Interviewer: What is the target, and where does the binder sit?

Designer: It is an F-box associated domain-containing protein from Arabidopsis lyrata subsp. lyrata. A 90-residue minibinder lays its second helix across the surface and pairs its third strand with a target strand. All structures and binding outcomes here are computed, and none has been measured.

Interviewer: The target sequence is: MCSSRTYFNLTEFVSILSGIVNPNICVDVVGKVVNVRELVFVPSVEHSHGGYFELYFGLRDTECIHLEYSLTGDLAVEFYDLWKRRSRNTVICIIRFVKLELSQERRWRCTNVSGCTRIMLNPNLSITDEMLCWNPENDQVPIITRKENAME

The starting binder is: SSLLEKQVFSLLKELLAEVKSPPVRSDEIVQGLMYKYMRKIRKAAEAHEGDVVEIVTATDSDGNEVTVRYEKIGGVVNVNMHITINENPN

The two are predicted to dock like this:
Amino acid sequence: MCSSRTYFNLTEFVSILSGIVNPNICVDVVGKVVNVRELVFVPSVEHSHGGYFELYFGLRDTECIHLEYSLTGDLAVEFYDLWKRRSRNTVICIIRFVKLELSQERRWRCTNVSGCTRIMLNPNLSITDEMLCWNPENDQVPIITRKENAME
Amino acid sequence: SSLLEKQVFSLLKELLAEVKSPPVRSDEIVQGLMYKYMRKIRKAAEAHEGDVVEIVTATDSDGNEVTVRYEKIGGVVNVNMHITINENPN
Repeated sequence: MCSSRTYFNLTEFVSILSGIVNPNICVDVVGKVVNVRELVFVPSVEHSHGGYFELYFGLRDTECIHLEYSLTGDLAVEFYDLWKRRSRNTVICIIRFVKLELSQERRWRCTNVSGCTRIMLNPNLSITDEMLCWNPENDQVPIITRKENAME
Repeated sequence: SSLLEKQVFSLLKELLAEVKSPPVRSDEIVQGLMYKYMRKIRKAAEAHEGDVVEIVTATDSDGNEVTVRYEKIGGVVNVNMHITINENPN
């Protein structure tokens, strides 16, 4: 469920991918735009104008987690136009009122909610500046060891 | 510092609790959780006055273990973390 609110409800990508976020509520996300695919028209007799536009792209957060976004409709066209006309190589994106859905691969991803979802590219906010300045090279990649012989 | 070390230990116990929560965590999720807590440790160390080099280890009843080495030298903080997950807990 989406609500009209004036503050961000930023949700961590780890939480989304863990499946602990209630998929019946909309969330807000922020990340670096990556892997923007081509804008594609999907034919459908159930849609006005014979179909809808669809765009896939990724967001990467400061924990190096990637979250896939499936953007549809007029918002997909608008996003693609802004992306193509971008003035910077690095684009920080805040997306408000995002719906969570489970992909065919059983991985949580994001999609828009018609009439609710709002997208901001490189907004003039402190979170944008923080993300543009964040440098993951200060932290080494954490090490995971999985031990299967605990039956000993 | 005793205070910083206690804060870090508590953060590591929180991390272990999240890692063991159902459903079974993939390496991607575990890594993301580790980055989350490394960032918290970095902020705690940045607030600490003076230089510090510490190694802190936490364990849980399922045999999971996490060790973090954090250092603050000349105002620069570095954090390294290693988790060992027991696939066959008691």

The first trial is N86D, in the binder's third strand, where asparagine only grazes target K147. Is that likely to hurt?

Designer: No, predicted binding stays about the same. Aspartate rests against K147, but the opposite charges bring no evident benefit, so N86 stays.

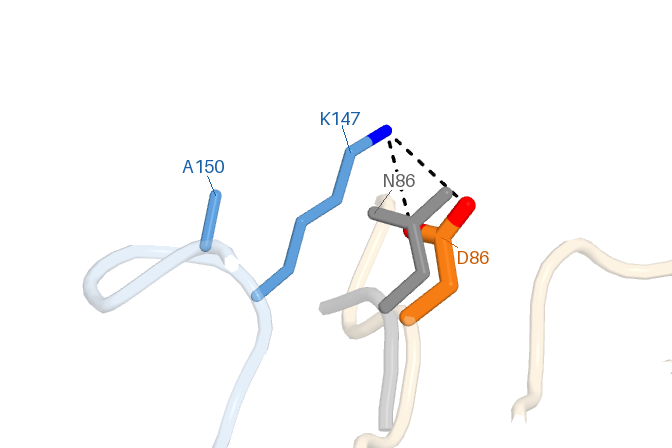
Binder edit N86D near target K147 and A150, with the old side chain gray, the new one orange and target residues blue. In every panel, a dashed line is a polar contact in that particular model; the description keeps to bonds found in a majority of the models.

Interviewer: In the binder's second helix, K36 forms a salt bridge with target E12. Is K36R worth it?

Designer: Probably, yes: a gain in binding is predicted. Arginine bridges to both E12 and E63 on the target, likely because its broad guanidinium group can serve two carboxylates. The edit is kept.

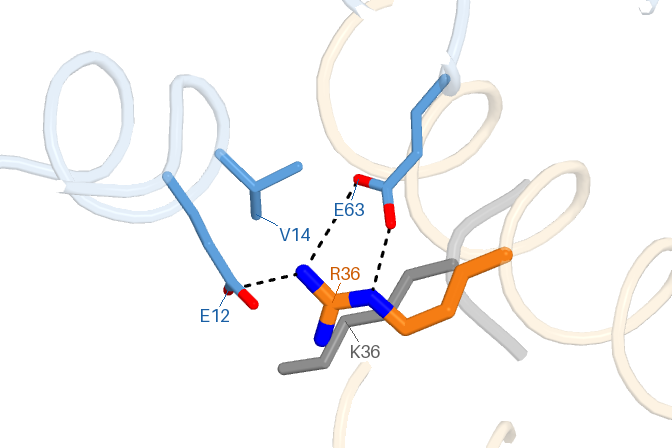
K36R beside target E12, V14 and E63.

Interviewer: Binder loop residue P22 has no lasting contact with the target. What does P22F do to affinity?

Designer: It raises predicted affinity. Phenylalanine lies against target V14, S18 and I20, and binder E28 and I29 gain contacts with target L17 and V14, respectively. The ring probably helps by covering a largely hydrophobic patch. F22 carries forward.

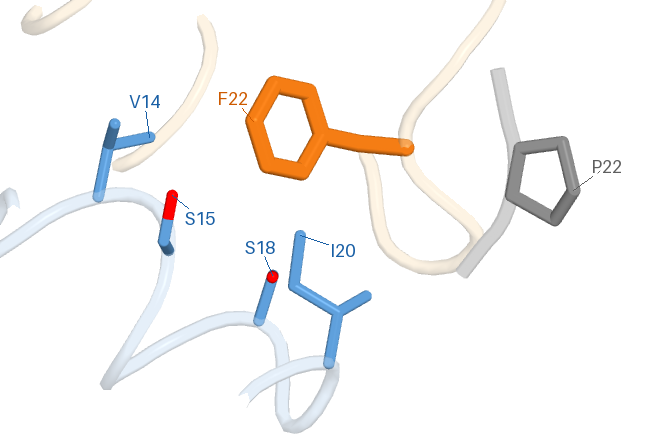
P22F with target V14, S15, S18 and I20.

Interviewer: Binder R25 hydrogen-bonds through its backbone to target R146. In the second helix, I29 touches target V14, L17 and S18, and Y35 touches target E63, C64 and P142. Which direction does binding move with R25K, I29V and Y35R?

Designer: Upward, in the prediction, and all three are kept. K25 retains the backbone bond. R35 keeps tyrosine's neighbors and adds a hydrogen bond to the backbone of target E63. The smaller V29 still meets L17 and S18, while binder P23 reaches target G19 and binder V24 bonds backbone to backbone with S18. Those additions may outweigh packing lost at binder E28 and M34, but this trial cannot divide the credit.

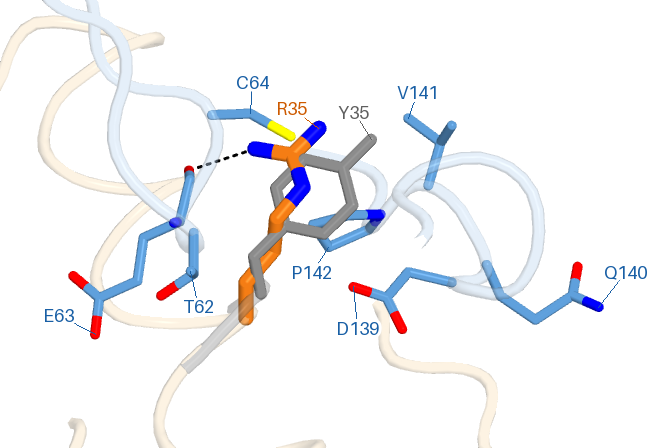
Y35R among target residues including E63, C64 and P142.

Interviewer: V8, in the binder's first helix, has no regular target partner. If we swap in V8A, does the binder hold on any differently?

Designer: Not really; the modelled hold is much as before. Alanine finds no partner either, and the edit is set aside.

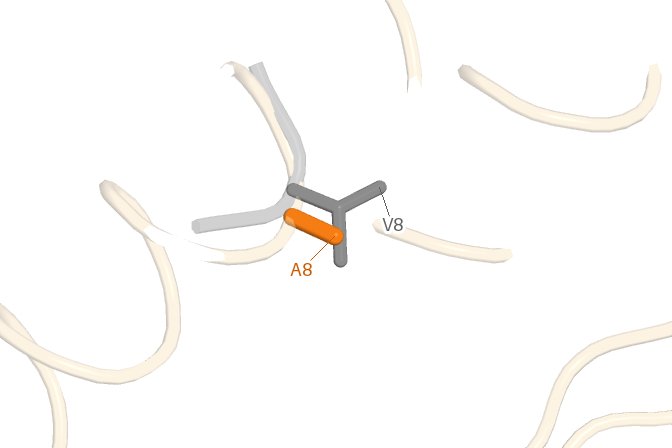
V8A, with no target residue close enough to draw.

Interviewer: Binder F9, in the first helix, makes no consistent contact, V24 bonds to target S18, and R36 bridges target E12 and E63. Does combining F9K, V24D and R36K enhance affinity over the best design so far?

Designer: No, predicted affinity is greatly diminished, and the edits are dropped. No reliable bound arrangement emerges, so new contacts are unknown. Charges replacing hydrophobic residues might disturb the fold or the loop, and lysine might lose the E63 bridge, but no single cause is isolated.

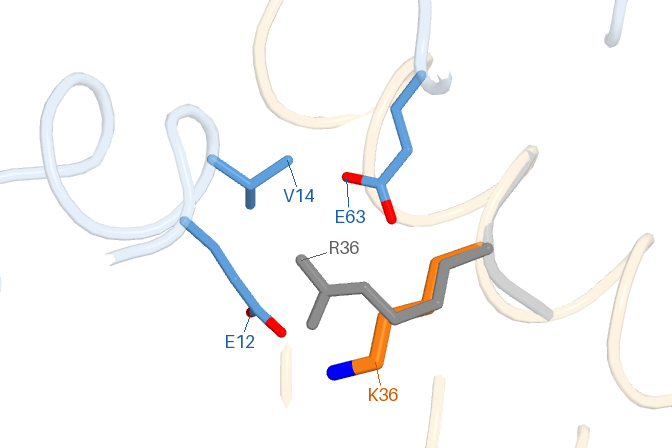
R36K laid onto the earlier design's pose, near target E12, V14 and E63.

Interviewer: Next come V8A, Q31L and I55T. Binder Q31, in the second helix, touches target P142 and I144 and hydrogen-bonds to the P142 backbone. V8 and first-strand I55 lack stable target contacts. Is this set likely to hurt?

Designer: No, it is predicted to help, and all three carry forward. Leucine gives up the hydrogen bond but stays against P142 and I144, plausibly a better match for those nonpolar side chains. Binder R42 and N78 gain hydrogen bonds to target Q140. A8 and T55 remain off the interface. V8A alone was neutral, but the effects of Q31L and I55T cannot be separated.

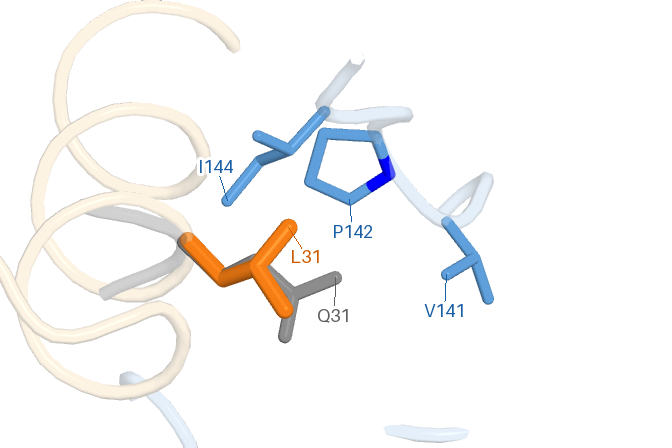
Q31L beside target V141, P142 and I144.

Interviewer: I'm thinking about Q7R, at a first-helix binder position with no persistent target contact. Worth it?

Designer: Not for binding; little change is expected. Arginine doesn't engage the target either. Binder N86 and N88 pick up hydrogen bonds to target N149 without apparent benefit, so Q7 stays.

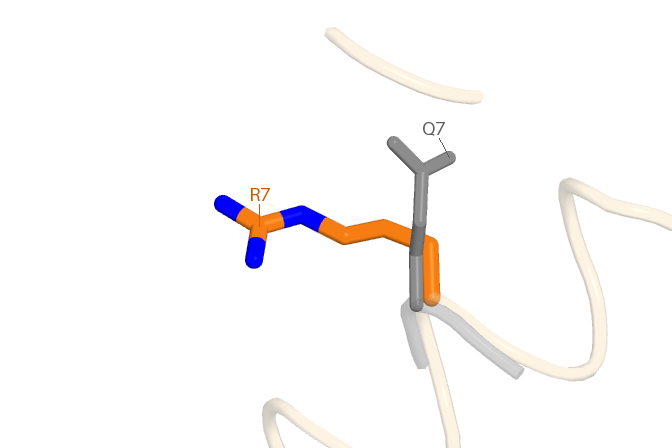
Q7R, with no target residue within drawing range.

Interviewer: Binder G74 lies in a loop outside the interface. What does G74D do to affinity?

Designer: Nothing meaningful; computed affinity holds steady, probably because the added charge has no target partner. Glycine stays.

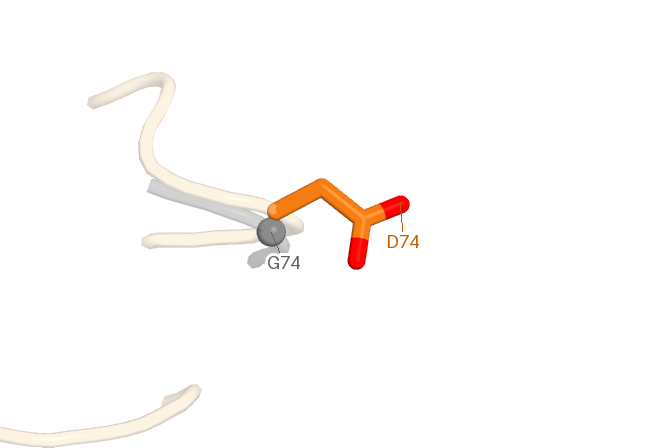
G74D, with no target residue near enough to show.

Interviewer: Binder E46 is on the second helix but doesn't engage the target. Which direction does binding move with E46K?

Designer: Nowhere; the prediction is essentially flat. Lysine also forms no lasting contact, which may explain why reversing the charge matters so little. E46 remains.

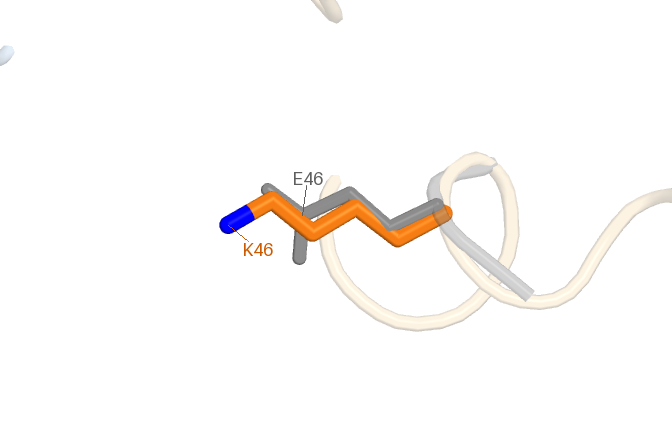
E46K, with no target residue close enough to appear.

Interviewer: Binder V29 touches target L17 and S18, and R36 bridges target E12 and E63. Third-strand I83 pairs with the backbone of target I143 and T145 and leans on I144. With V29I, R36K and I83L, does the binder hold on differently?

Designer: Yes, it is predicted to lose some hold, so none is kept. I29 has the same partners, but K36 lacks the E63 salt bridge. L83 preserves the strand pairing yet loses I144, perhaps because leucine branches at a different carbon. Contacts elsewhere shift both ways, and any of the edits could contribute.

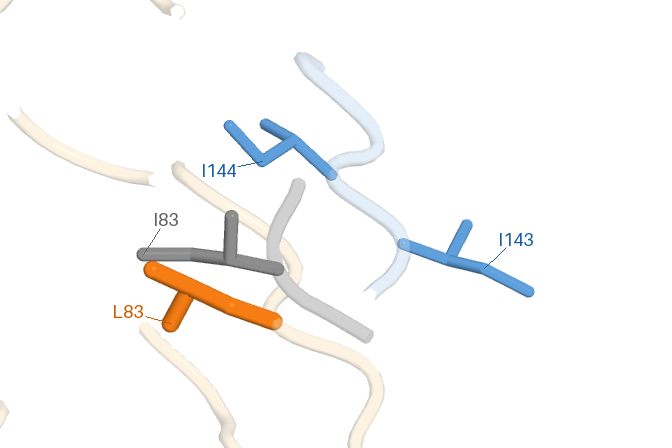
I83L beside target I143 and I144.

Interviewer: Now take V29I, V79I and E87L. Binder V29 meets target L17 and S18. On the third strand, V79 skims target Q140, while E87 lies along target R146, K147 and E148, forming a salt bridge with R146. Is affinity enhanced over the best design so far?

Designer: No, modelled affinity is diminished, and the set is discarded. L87 keeps a backbone bond to K147 but loses the salt bridge and the E148 contact. I79 still only skims Q140. I29 reaches target V14, while the binder loop loses its contact with target G19 and its backbone bond to S18. Either region could account for the decline.

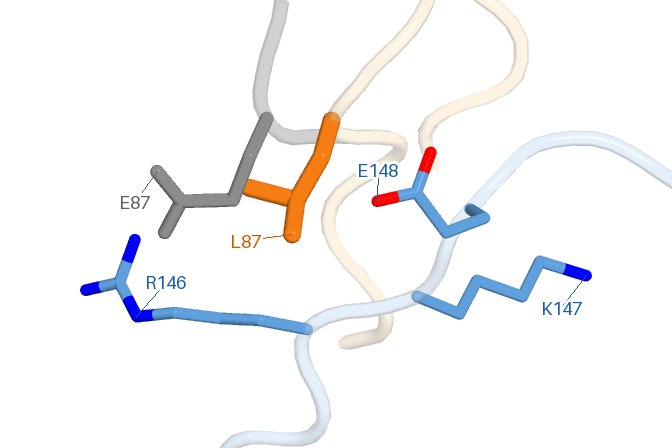
E87L alongside target R146, K147 and E148.

Interviewer: Is V29I alone, replacing the valine against target L17 and S18, likely to hurt?

Designer: Yes, weaker binding is predicted. Isoleucine adds target V14, but binder P23 again leaves target G19, and binder V24 loses its backbone bond to S18. The extra methyl group may keep the neighboring loop from settling, so one added contact can cost others. Valine stays.

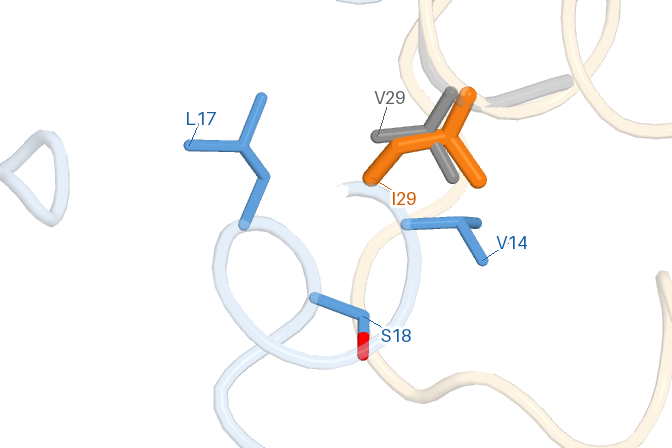
V29I with target V14, L17 and S18.

Interviewer: P89, in the binder's tail, has no settled target contact. Is P89A worth it?

Designer: Not for binding; no real change is expected. Alanine remains unengaged, and a new hydrogen bond from binder N88 to the backbone of target N149 brings no clear gain. Proline is retained.

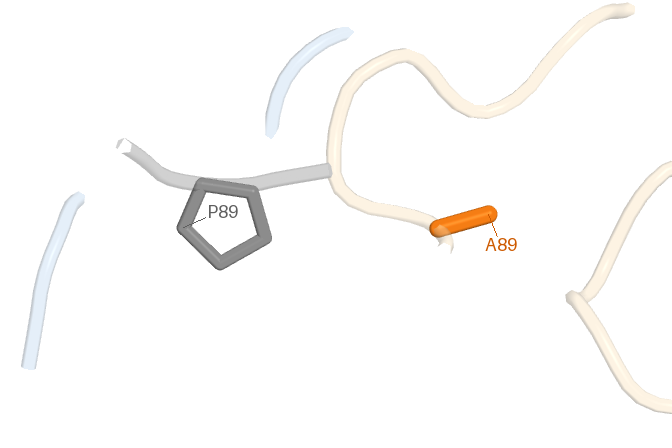
P89A, with the old binder laid onto the new pose and no target residue close enough to draw.

Interviewer: On the binder's second helix, G32 brushes target V14, E63 and I65. R39 bonds to the backbone of target T62, rests on W134 and forms a salt bridge with D139. Binder R42 hydrogen-bonds to target Q140. What do G32Y, R39V and R42A do to affinity?

Designer: They lower predicted affinity sharply and are not kept. The binder cannot be placed with confidence, so there are no new contacts to read. Tyrosine may crowd a space suited to glycine, and valine and alanine cannot replace the arginines' polar bonds, but these effects aren't separated.

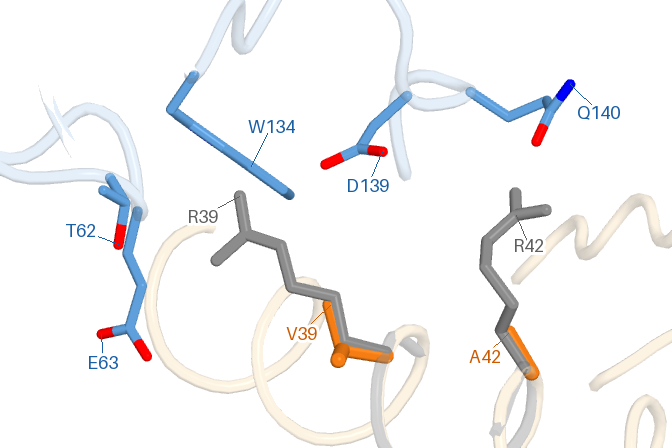
R39V and R42A laid onto the earlier design's pose, near target T62, E63, W134, D139 and Q140.

Interviewer: Which design is best overall?

Designer: The one carrying V8A, P22F, R25K, I29V, Q31L, Y35R, K36R and I55T. It is predicted to bind far better than the start, with a confidently modelled interface.

Its sequence is: SSLLEKQAFSLLKELLAEVKSFPVKSDEVVLGLMRRYMRKIRKAAEAHEGDVVETVTATDSDGNEVTVRYEKIGGVVNVNMHITINENPN

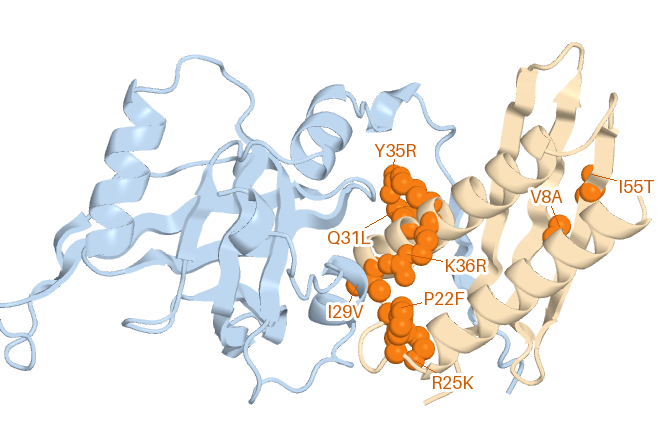
The whole final complex, with the target pale blue, the binder pale orange and side chains that differ from the start as orange spheres.

Interviewer: So what does this target want from a binder?

Designer: The predictions favor an aromatic ring at binder position 22 over target V14, S18 and I20, and a compact valine at 29, which appears to let the loop bond to S18. They favor arginine at 36, spanning target E12 and E63. Single edits support each of these. Leucine at 31, against target P142 and I144, and arginine at 35, bonding to the E63 backbone, have support only in combinations.

The favored design also pairs the backbone of binder residues 81, 83, 85 and 87 with target I143, T145 and K147. Binder I83 covers target I144, the binder's acidic D27 and E87 meet target R146, and its R39 and R42 engage target D139 and Q140.

The predictions argue against isoleucine at 29. Less certainly, since those edits came in groups, they discourage charge at 9 and 24, bulk at 32, leucine at 83, and removing the charged side chains at 39, 42 and 87. Single edits outside the interface leave predicted binding about where it was.